The most distinctive residue of this site is a tryptophan, the only one in the target chain, set in a loop near the C-terminal end. Close by in the sequence are a lysine and a phenylalanine, while across the site a helix ending in a glycine-lysine loop offers small, polar and acidic side chains. The target is L-dopachrome isomerase from Desulfatibacillum, and the binder is an antibody Fv, a paired heavy-chain and light-chain variable domain. The structures and the binding effects given here are plausible, but they are computed predictions, not measurements.

Target sequence: MPLIKIETNQAISEPARQGVMEKASAFVANLFGKTEQYVMVTLEPGKDMMFGATTGPTAQVTIKKIGLDAEKCSEYAKAVCDFLQQELDVPPDRVFAAFEDVNPKQLGWNGKTFG

Starting design: VH: DVQLQESGPSLVKPSQTLSLTCSVTGDPESIDGVSWIRKFPGNRLEYMGFVDMRGDTFYNPSLKSRISITRDTSKNQYYLDLNSVTTEDTATYYCANDALQYWGQGTLVTVSA VL: DIVLTQSPATLSVTPGNSVSLSCRASQSISGKLHWYQQKSHESPRLLIKYGSMKHSGIPSRFSGSGSGTDFTLSINSVETEDFGMYFCQQFKNGRATFGGGTKLEIK

The two are predicted to dock like this:
């Protein structure tokens, strides 16, 4: 049940946005060894963003997942940075990656929770 | 690392129900559910279905009337029941995680009189 | 359902040579094809995910390519341990389908 939200000031043309979302879905599924069946991607390009008092390329990624292992988040953060550099040309030193472990009793789908 | 292992009978008579168990050990958090796959003589693979962490199931339509996949969360065990078997159900049966990355060793089930 | 067609059914190769195995989908699967190896008396082993992503621990001689409906598994400089069955697989609508397999055997 990974949810990934990508916020960036990088522009992504309308025709290219679906391709980026497809790659993000595969990326997060692969990162956690899951299928894409319950993966949600939110992509927000062209945002007004500043990091380190500058407006150069930057991104914030939020990942929510049931059973997220905090001890692996350093590894996950590196993978997120590699993905954003490759796909959006955002340098790793201008990326925040935030990880949230979700209680299955507090995540709903199809009218029921997972807990 | 997660480990999956199939168990159950190796011989079942026609018209009976084939019942198998998949036991999951190691890292159960890497498992959101279990899929069942079988390999027929002649090396053809068939995806049978899966059950997720909520108990929601999805079955191959060709098996829909005969298959039941269930779980016992307290035991980290998953179950396959295939009703009304024939000799054409003779196969090696595997359990795997939902992404088909971790597979059990497989168990050969022969259906014969 | 999506039908995956693998060719050839059997491929004979001398160790050290390179080979390519083909998988064709009956409709576009957005590059989301997976490849497995299965040796005699072993479980399937995942090699390639999502068309071209190498699974952890897979030797560099394996690579995947293709998009849309046409996919290729390439093995550069086949080793004796590579002989066995190769299957392609995809997920759609909560279920997987597999190709019919390619047997890689020693020439």
């Amino acid at each position: 049940m990974p949810l990934i939200k990508i916020e960036t000031n990088q522009a992504i043309s309308e025709p290219a946005r679906q391709g980026v979302m497809e790659k993000a879905s595969a990326f997060v599924a692969n990162l956690f060894g899951k299928t894409e069946q319950y993966v949600m991607v939110t992509l927000e390009p062209g945002k007004d963003m500043m990091f380190g008092a500058t407006t150069g390329p930057t991104a914030q990624v939020t990942i929510k997942k049931i059973g997220l292992d905090a001890e692996k988040c350093s590894e996950y953060a590196k993978a997120v940075c590699d993905f954003l550099q490759q796909e959006l040309d955002v340098p790793p030193d201008r990326v925040f990656a935030a990880f949230e472990d979700v209680n299955p009793k507090q995540l709903g789908w199809n009218g029921k929770t997972f807990g | 690392d997660v480990q999956l292992q199939e168990s159950g009978p190796s011989l079942v008579k026609p018209s009976q129900t084939l019942s198998l168990t998949c036991s999951v050990t190691g890292d159960p958090e890497s498992i959101d559910g279990v899929s069942w796959i079988r390999k027929f003589p002649g090396n053809r693979l068939e995806y049978m279905g899966f059950v997720d962490m909520r108990g929601d199931t999805f079955y191959n339509p060709s098996l829909k009337s005969r298959i039941s996949i269930t779980r016992d969360t307290s035991k980290n065990q998953y179950y396959l029941d295939l009703n009304s078997v024939t000799t054409e159900d003779t196969a090696t049966y595997y359990c795997a995680n939902d992404a088909l990355q971790y597979w059990g060793q497989g168990t050969l089930v022969t259906v014969s009189a | 359902d999506i039908v995956l067609t693998q060719s050839p059914a059997t491929l004979s190769v001398t160790p050290g040579n390179s080979v390519s195995l083909s998988c064709r989908a009956s409709q576009s699967i957005s590059g989301k094809l997976h490849w497995y190896q299965q040796k005699s008396h072993e479980s399937p082993r995942l090699l390639i995910k999502y068309g071209s992503m190498k699974h952890s621990g897979i030797p560099s001689r394996f690579s995947g390519s293709g998009s849309g409906t046409d996919f290729t598994l390439s093995i550069n400089s086949v080793e004796t341990e590579d002989f066995g069955m190769y299957f392609c697989q995809q997920f759609k609508n909560g279920r997987a389908t597999f190709g019919g397999g390619t047997k890689l055997e020693i020439k």

Antibody residues are numbered sequentially along each chain. In the starting model, heavy-chain R54 lay against W109, K112 and F114 of the target, and heavy-chain D32 formed a salt bridge with target K34. The light chain covered the helix: Y50 sat against A26, N30 and E36, K32 paired with E36, and K49 hydrogen-bonded to N30. This design was the first running best. A mutant replaced it only if its predicted effect was positive.

Trial 1: heavy-chain D56N

The substitution replaced aspartate with asparagine at heavy-chain position 56, in CDR-H2, and its predicted effect was strongly negative. In the running best, D56 made only slight contact with target W109. The mutant could not be placed reliably on the target, so no new contacts can be read. Asparagine is close to aspartate in size but carries no charge, so the negative charge probably mattered more than the small contact suggested. The starting design remained the running best.

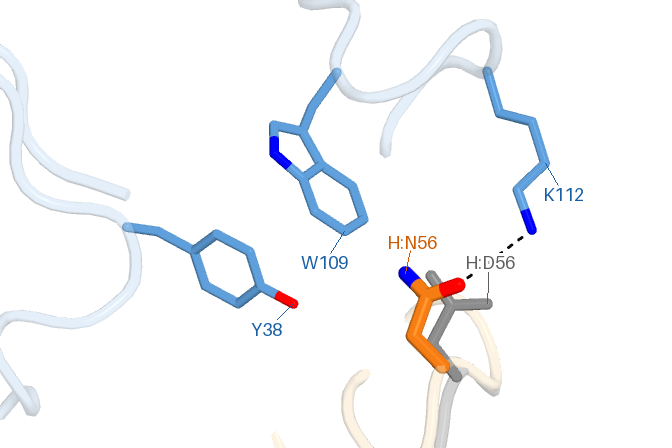
Close-up of heavy-chain D56N, with the old side chain in gray, the new one in orange and target residues Y38, W109 and K112 in blue. In every panel, a dashed line is a polar contact in that particular model; a bond that most other predictions lack is treated as absent in the text.

Trial 2: light-chain Y50R

Here arginine took the place of tyrosine at light-chain position 50, in CDR-L2. The modelled interface deteriorated severely. Y50 had rested against A26 and N30 on the target helix and against E36 in the loop beyond. An arginine might have been expected to suit the acidic E36, yet the model gave no dependable placement for this mutant. A likely reason is that the charge could not make up for the lost aromatic ring. Y50 was kept.

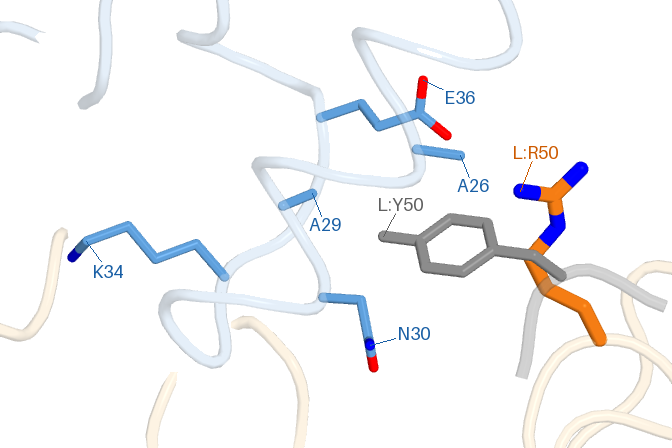
Close-up of light-chain Y50R beside target residues A26, A29, N30, K34 and E36.

Trial 3: heavy-chain D98S / light-chain G94D

This mutant combined serine at heavy-chain position 98, in CDR-H3, with aspartate at light-chain position 94, in CDR-L3. The predicted effect was negative. D98 had been in contact with target T35, and G94 had lain at the edge of Q37. With both changed, the antibody's position on the target became uncertain. One substitution removed a negative charge and the other added one, and the trial cannot say which did the harm. Neither was carried forward.

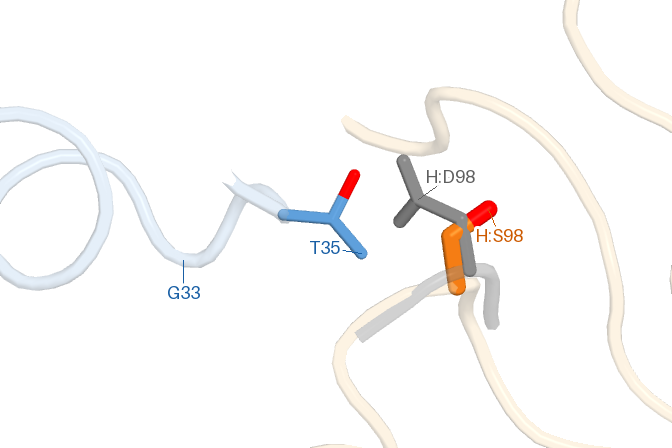
Close-up of heavy-chain D98S near target residues G33 and T35.

Trial 4: heavy-chain A99L

Leucine replaced alanine at heavy-chain position 99, in CDR-H3, and the modelled interface deteriorated. The small A99 side chain had been in contact with target K34. No trustworthy pose was found for the mutant, so the fate of that contact is unknown. Leucine is considerably bulkier than alanine, and the space beside K34 may have been too tight for it. The running best was still the starting design.

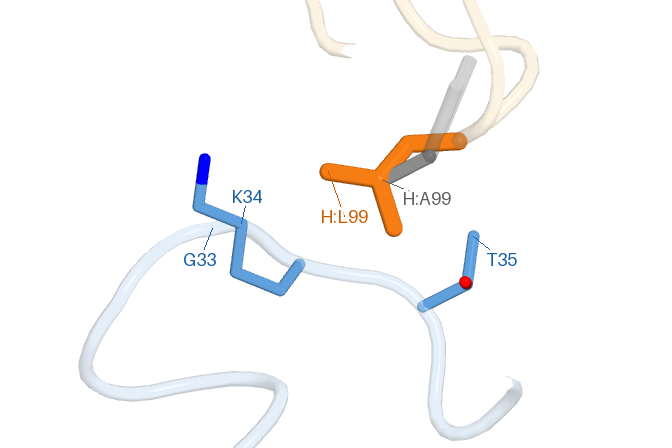
Close-up of heavy-chain A99L near target residues G33, K34 and T35.

Trial 5: light-chain K49R

At light-chain position 49, a framework residue next to CDR-L2, arginine replaced lysine, and the predicted effect was positive. K49 had hydrogen-bonded to target N30. R49 kept that bond and also lay against G33. Nearby, Y50 extended its contact to A29 and its side chain hydrogen-bonded to the backbone of K34, while light-chain M53 reached A26. Heavy-chain Q101 lost its contact with G33. Arginine keeps the positive charge but has a larger polar head, which may explain the broader contact. K49R was carried forward in the new running best.

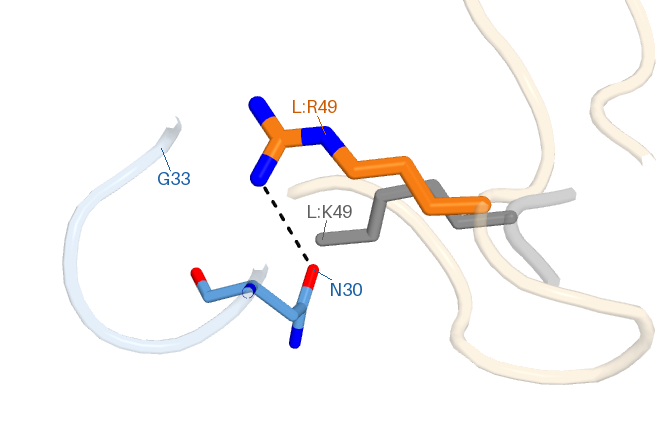
Close-up of light-chain K49R with target residues N30 and G33.

Trial 6: light-chain M53A

The substitution cut methionine back to alanine at light-chain position 53, in CDR-L2, and the predicted effect was negative. M53 had covered target A26 and N30 on the helix. A53 kept only a slight contact with N30 and none with A26. The simplest inference is that the shorter side chain left part of the helix surface uncovered. M53 stayed in place.

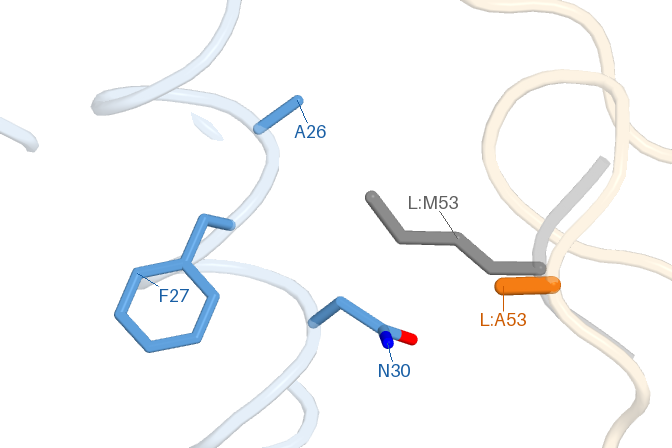
Close-up of light-chain M53A with target residues A26, F27 and N30.

Trial 7: light-chain S30L / light-chain Y50L

Two leucines were introduced together, at light-chain position 30 in CDR-L1 and position 50 in CDR-L2, and the modelled interface deteriorated severely. S30 had been only in slight contact with target E22. Y50 had been much more engaged, lying against A26, A29, N30 and E36 and hydrogen-bonding to the backbone of K34. The mutant had no reliable placement. Leucine offers neither an aromatic ring nor a hydroxyl group, so the loss of Y50 may have weighed heavily, but the pair was not separated. Both original residues were retained.

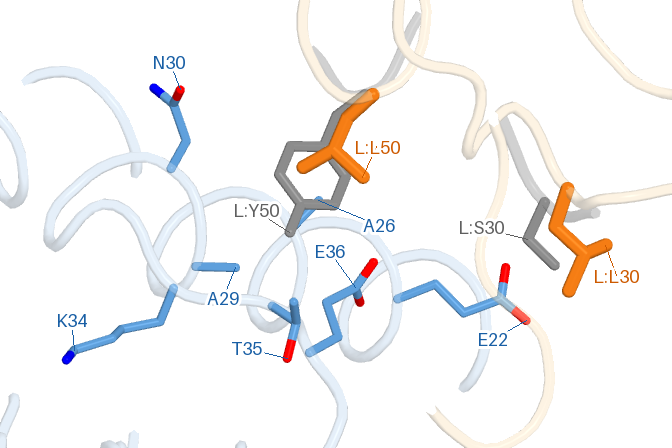
Close-up of light-chain S30L / Y50L with target residues E22, A26, A29, N30, K34, T35 and E36.

Trial 8: light-chain K32R

Arginine replaced lysine at light-chain position 32, in CDR-L1, and the modelled interface improved. K32 had already formed a salt bridge with target E36. R32 preserved it and added a hydrogen bond from its side chain to the backbone of E22, on the helix. The hydrogen bond between Y50 and the backbone of K34 disappeared. Arginine can form more hydrogen bonds than lysine, which probably helped it engage both places at once. K32R joined K49R in the running best.

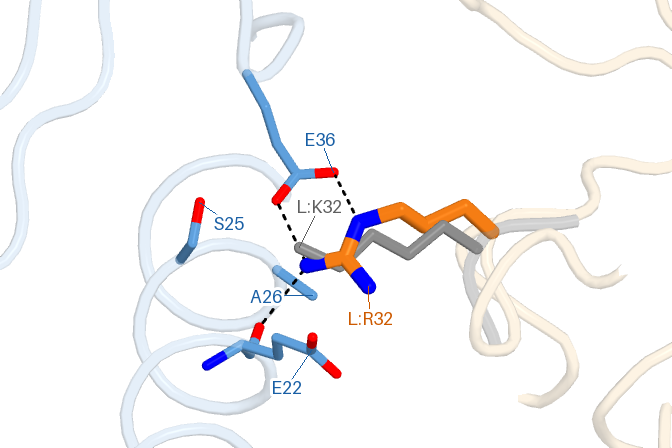
Close-up of light-chain K32R with target residues E22, S25, A26 and E36.

Trial 9: heavy-chain I31Y / light-chain G31F

This mutant paired tyrosine at heavy-chain position 31, in CDR-H1, with phenylalanine at light-chain position 31, in CDR-L1. Its predicted effect was positive. Neither original residue had made steady contact with the target. Y31 now brushed K34, whereas F31 lay across E22, K23 and A26 on the helix. Light-chain R32 exchanged its bond to the backbone of E22 for a salt bridge with the E22 side chain, and the backbone of heavy-chain E29 hydrogen-bonded to K34. The contacts suggest a larger part for the aromatic F31, though the two substitutions were never tested apart. Both entered the running best.

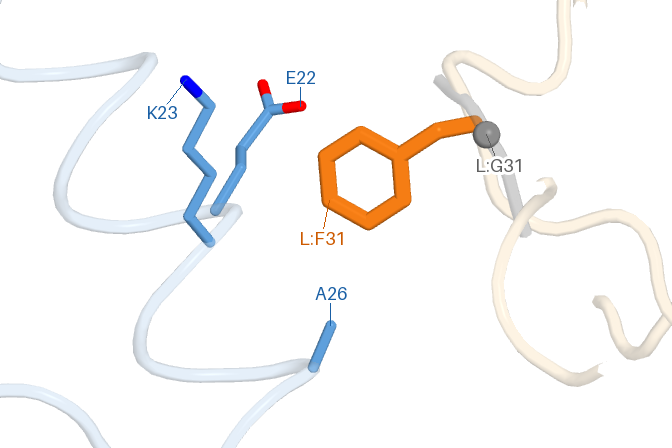
Close-up of light-chain G31F, from the mutant with heavy-chain I31Y, against target residues E22, K23 and A26.

Trial 10: heavy-chain R54L

Leucine replaced arginine at heavy-chain position 54, in CDR-H2, and the predicted effect was essentially neutral. R54 had hydrogen-bonded to the backbones of target W109 and K112 and had lain against both residues and F114, despite its like charge close to K112. L54 kept the contact with all three but lost the hydrogen bonds, while heavy-chain D56 gained a salt bridge with K112. Relief from the like charge may have offset the lost bonds. R54 remained in the running best.

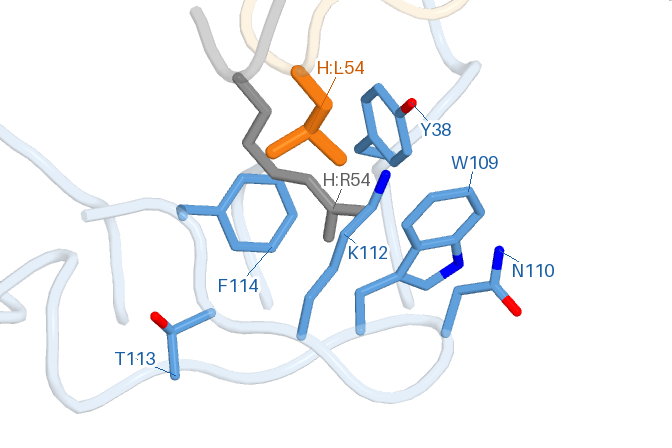
Close-up of heavy-chain R54L with target residues Y38, W109, N110, K112, T113 and F114.

Trial 11: heavy-chain D56N

The same substitution as in the first trial was now made in the improved background, and the predicted effect was again negative, though less severely so. This time the mutant could be placed. N56 made slight contact with target Y38 and W109, against W109 alone for D56, but neighbouring R54 lost its hydrogen bond to the backbone of K112. The extra brush with Y38 evidently did not compensate. As before, loss of the negative charge is the likeliest cause. D56 was kept.

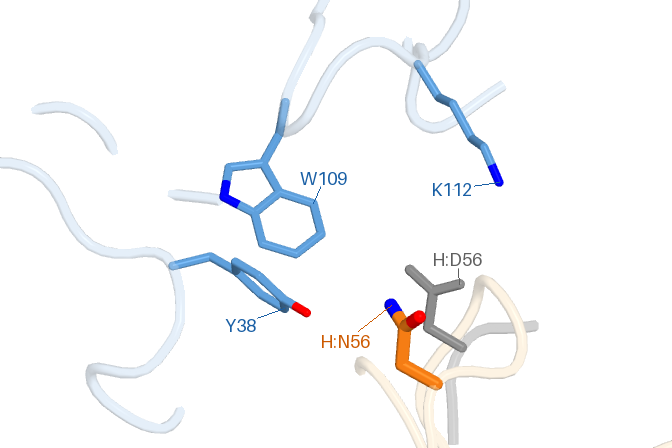
Close-up of heavy-chain D56N in the later background, with target residues Y38, W109 and K112.

Trial 12: heavy-chain G33L

With leucine in place of glycine at heavy-chain position 33, in CDR-H1, the modelled interface was practically unchanged. G33 had no steady target contact, and L33 only grazed T35 and Y38. Around it, heavy-chain D98 gained a salt bridge with K34 and F50 gained contact with Q37, but heavy-chain D32 lost its contact with K34 and light-chain M53 lost A26. These gains and losses may have roughly cancelled. The running best kept G33.

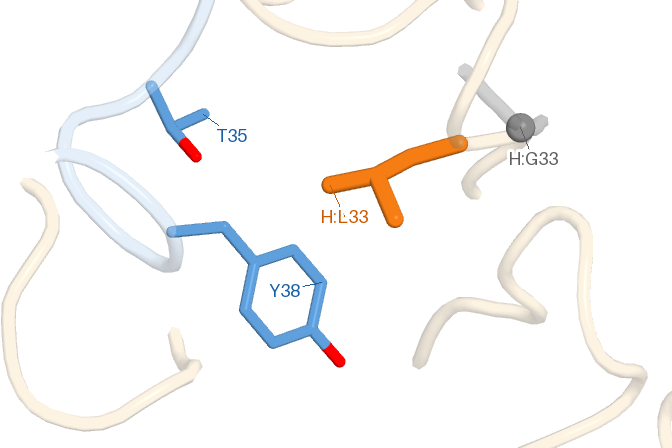
Close-up of heavy-chain G33L with target residues T35 and Y38.

Trial 13: light-chain G94T

Threonine replaced glycine at light-chain position 94, in CDR-L3, and the predicted effect was strongly negative. Locally, contact grew: G94 had only skimmed target Q37, while T94 lay firmly against it, and heavy-chain D98 reached T35. Elsewhere, light-chain S30 and R32 lost their bonds to E22, and heavy-chain R54 lost its hydrogen bond to the backbone of K112. The added side chain may have shifted the antibody slightly, but the contacts do not fully account for so large a drop. G94 was retained.

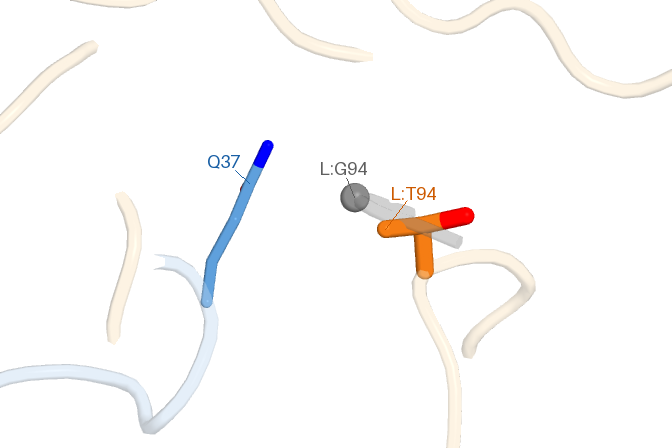
Close-up of light-chain G94T with target residue Q37.

Trial 14: heavy-chain D32S

Serine replaced aspartate at heavy-chain position 32, in CDR-H1, with almost no predicted effect. D32 had touched target M1 and K34 and formed a salt bridge with K34. S32 gave up the charge pairing but hydrogen-bonded to K34, and light-chain Y50 gained a hydrogen bond to E36. Those polar contacts may have made good the loss. D32 stayed in the running best.

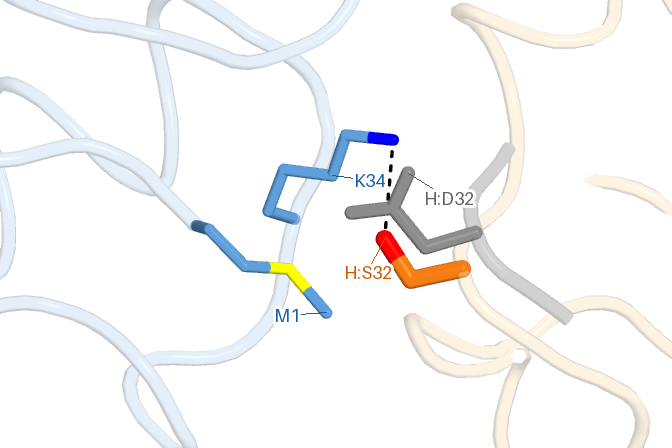
Close-up of heavy-chain D32S with target residues M1 and K34.

Trial 15: heavy-chain D56N / light-chain S30K

This mutant joined asparagine at heavy-chain position 56, in CDR-H2, to lysine at light-chain position 30, in CDR-L1, and the modelled interface deteriorated. S30 had hydrogen-bonded to target E22, and K30 replaced that bond with a salt bridge. N56 again made only slight contact with Y38 and W109. Heavy-chain R54 lost its hydrogen bonds to the backbones of both W109 and K112, and light-chain F91 lost T35. D56N had been unfavorable alone, which may explain much of the result, but the effect of S30K was not isolated. Neither substitution was adopted.

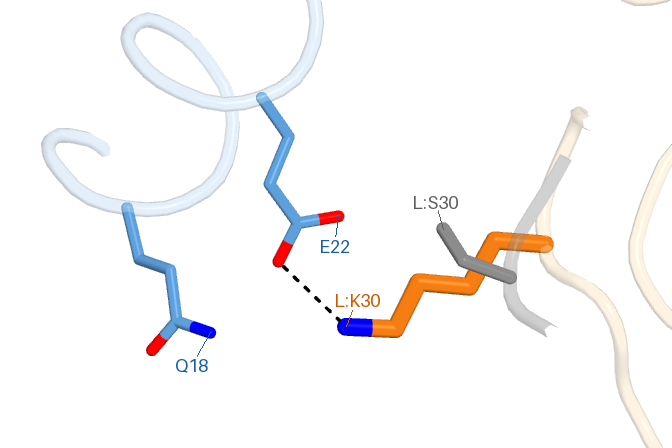
Close-up of light-chain S30K, from the mutant with heavy-chain D56N, near target residues Q18 and E22.

The final design

The overall best was the mutant from trial 9, which carried heavy-chain I31Y and light-chain G31F, K32R and K49R. Its predicted improvement over the starting design was large.

Final design: VH: DVQLQESGPSLVKPSQTLSLTCSVTGDPESYDGVSWIRKFPGNRLEYMGFVDMRGDTFYNPSLKSRISITRDTSKNQYYLDLNSVTTEDTATYYCANDALQYWGQGTLVTVSA VL: DIVLTQSPATLSVTPGNSVSLSCRASQSISFRLHWYQQKSHESPRLLIRYGSMKHSGIPSRFSGSGSGTDFTLSINSVETEDFGMYFCQQFKNGRATFGGGTKLEIK

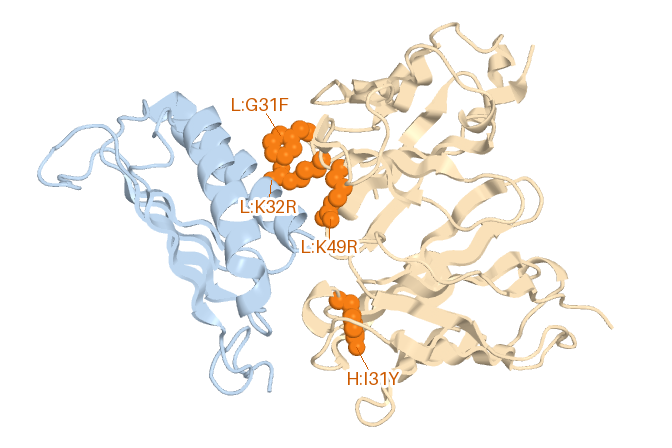
The whole final complex, with the target in pale blue, the binder in pale orange and the side chains that differ from the start as orange spheres.

What this target wants from a binder

On the helix and the loop after it, the predictions favored a light chain combining arginine with aromatic and flexible nonpolar side chains. Arginine suited position 32, where it paired with E22 and E36, and position 49, beside N30 and K34. Tyrosine at position 50 covered A26, A29, N30 and E36. Arginine there was strongly unfavorable, and leucine failed too, though only alongside S30L. Methionine at position 53 was better than alanine. Phenylalanine at position 31 gave broad helix contact, but its benefit was not separated from that of heavy-chain I31Y.

On the heavy chain, the predictions favored acidic residues facing the target's lysines. In the final model, D27 paired with K72, and E29 with K65 and K72, although neither position was varied. D56 deserves particular care, since asparagine was unfavorable alone in two backgrounds. D32 was more tolerant, with serine performing about as well. Near W109, K112 and F114, position 54 accepted either arginine or leucine, so contact there seemed to matter more than charge.

The predictions also advised against crowding the tight spots. Leucine at heavy-chain position 99 and threonine at light-chain position 94 were both unfavorable, even though threonine increased local contact. Heavy-chain G33 tolerated leucine but gained nothing from it. A new contact was worth having only when the rest of the modelled interface held.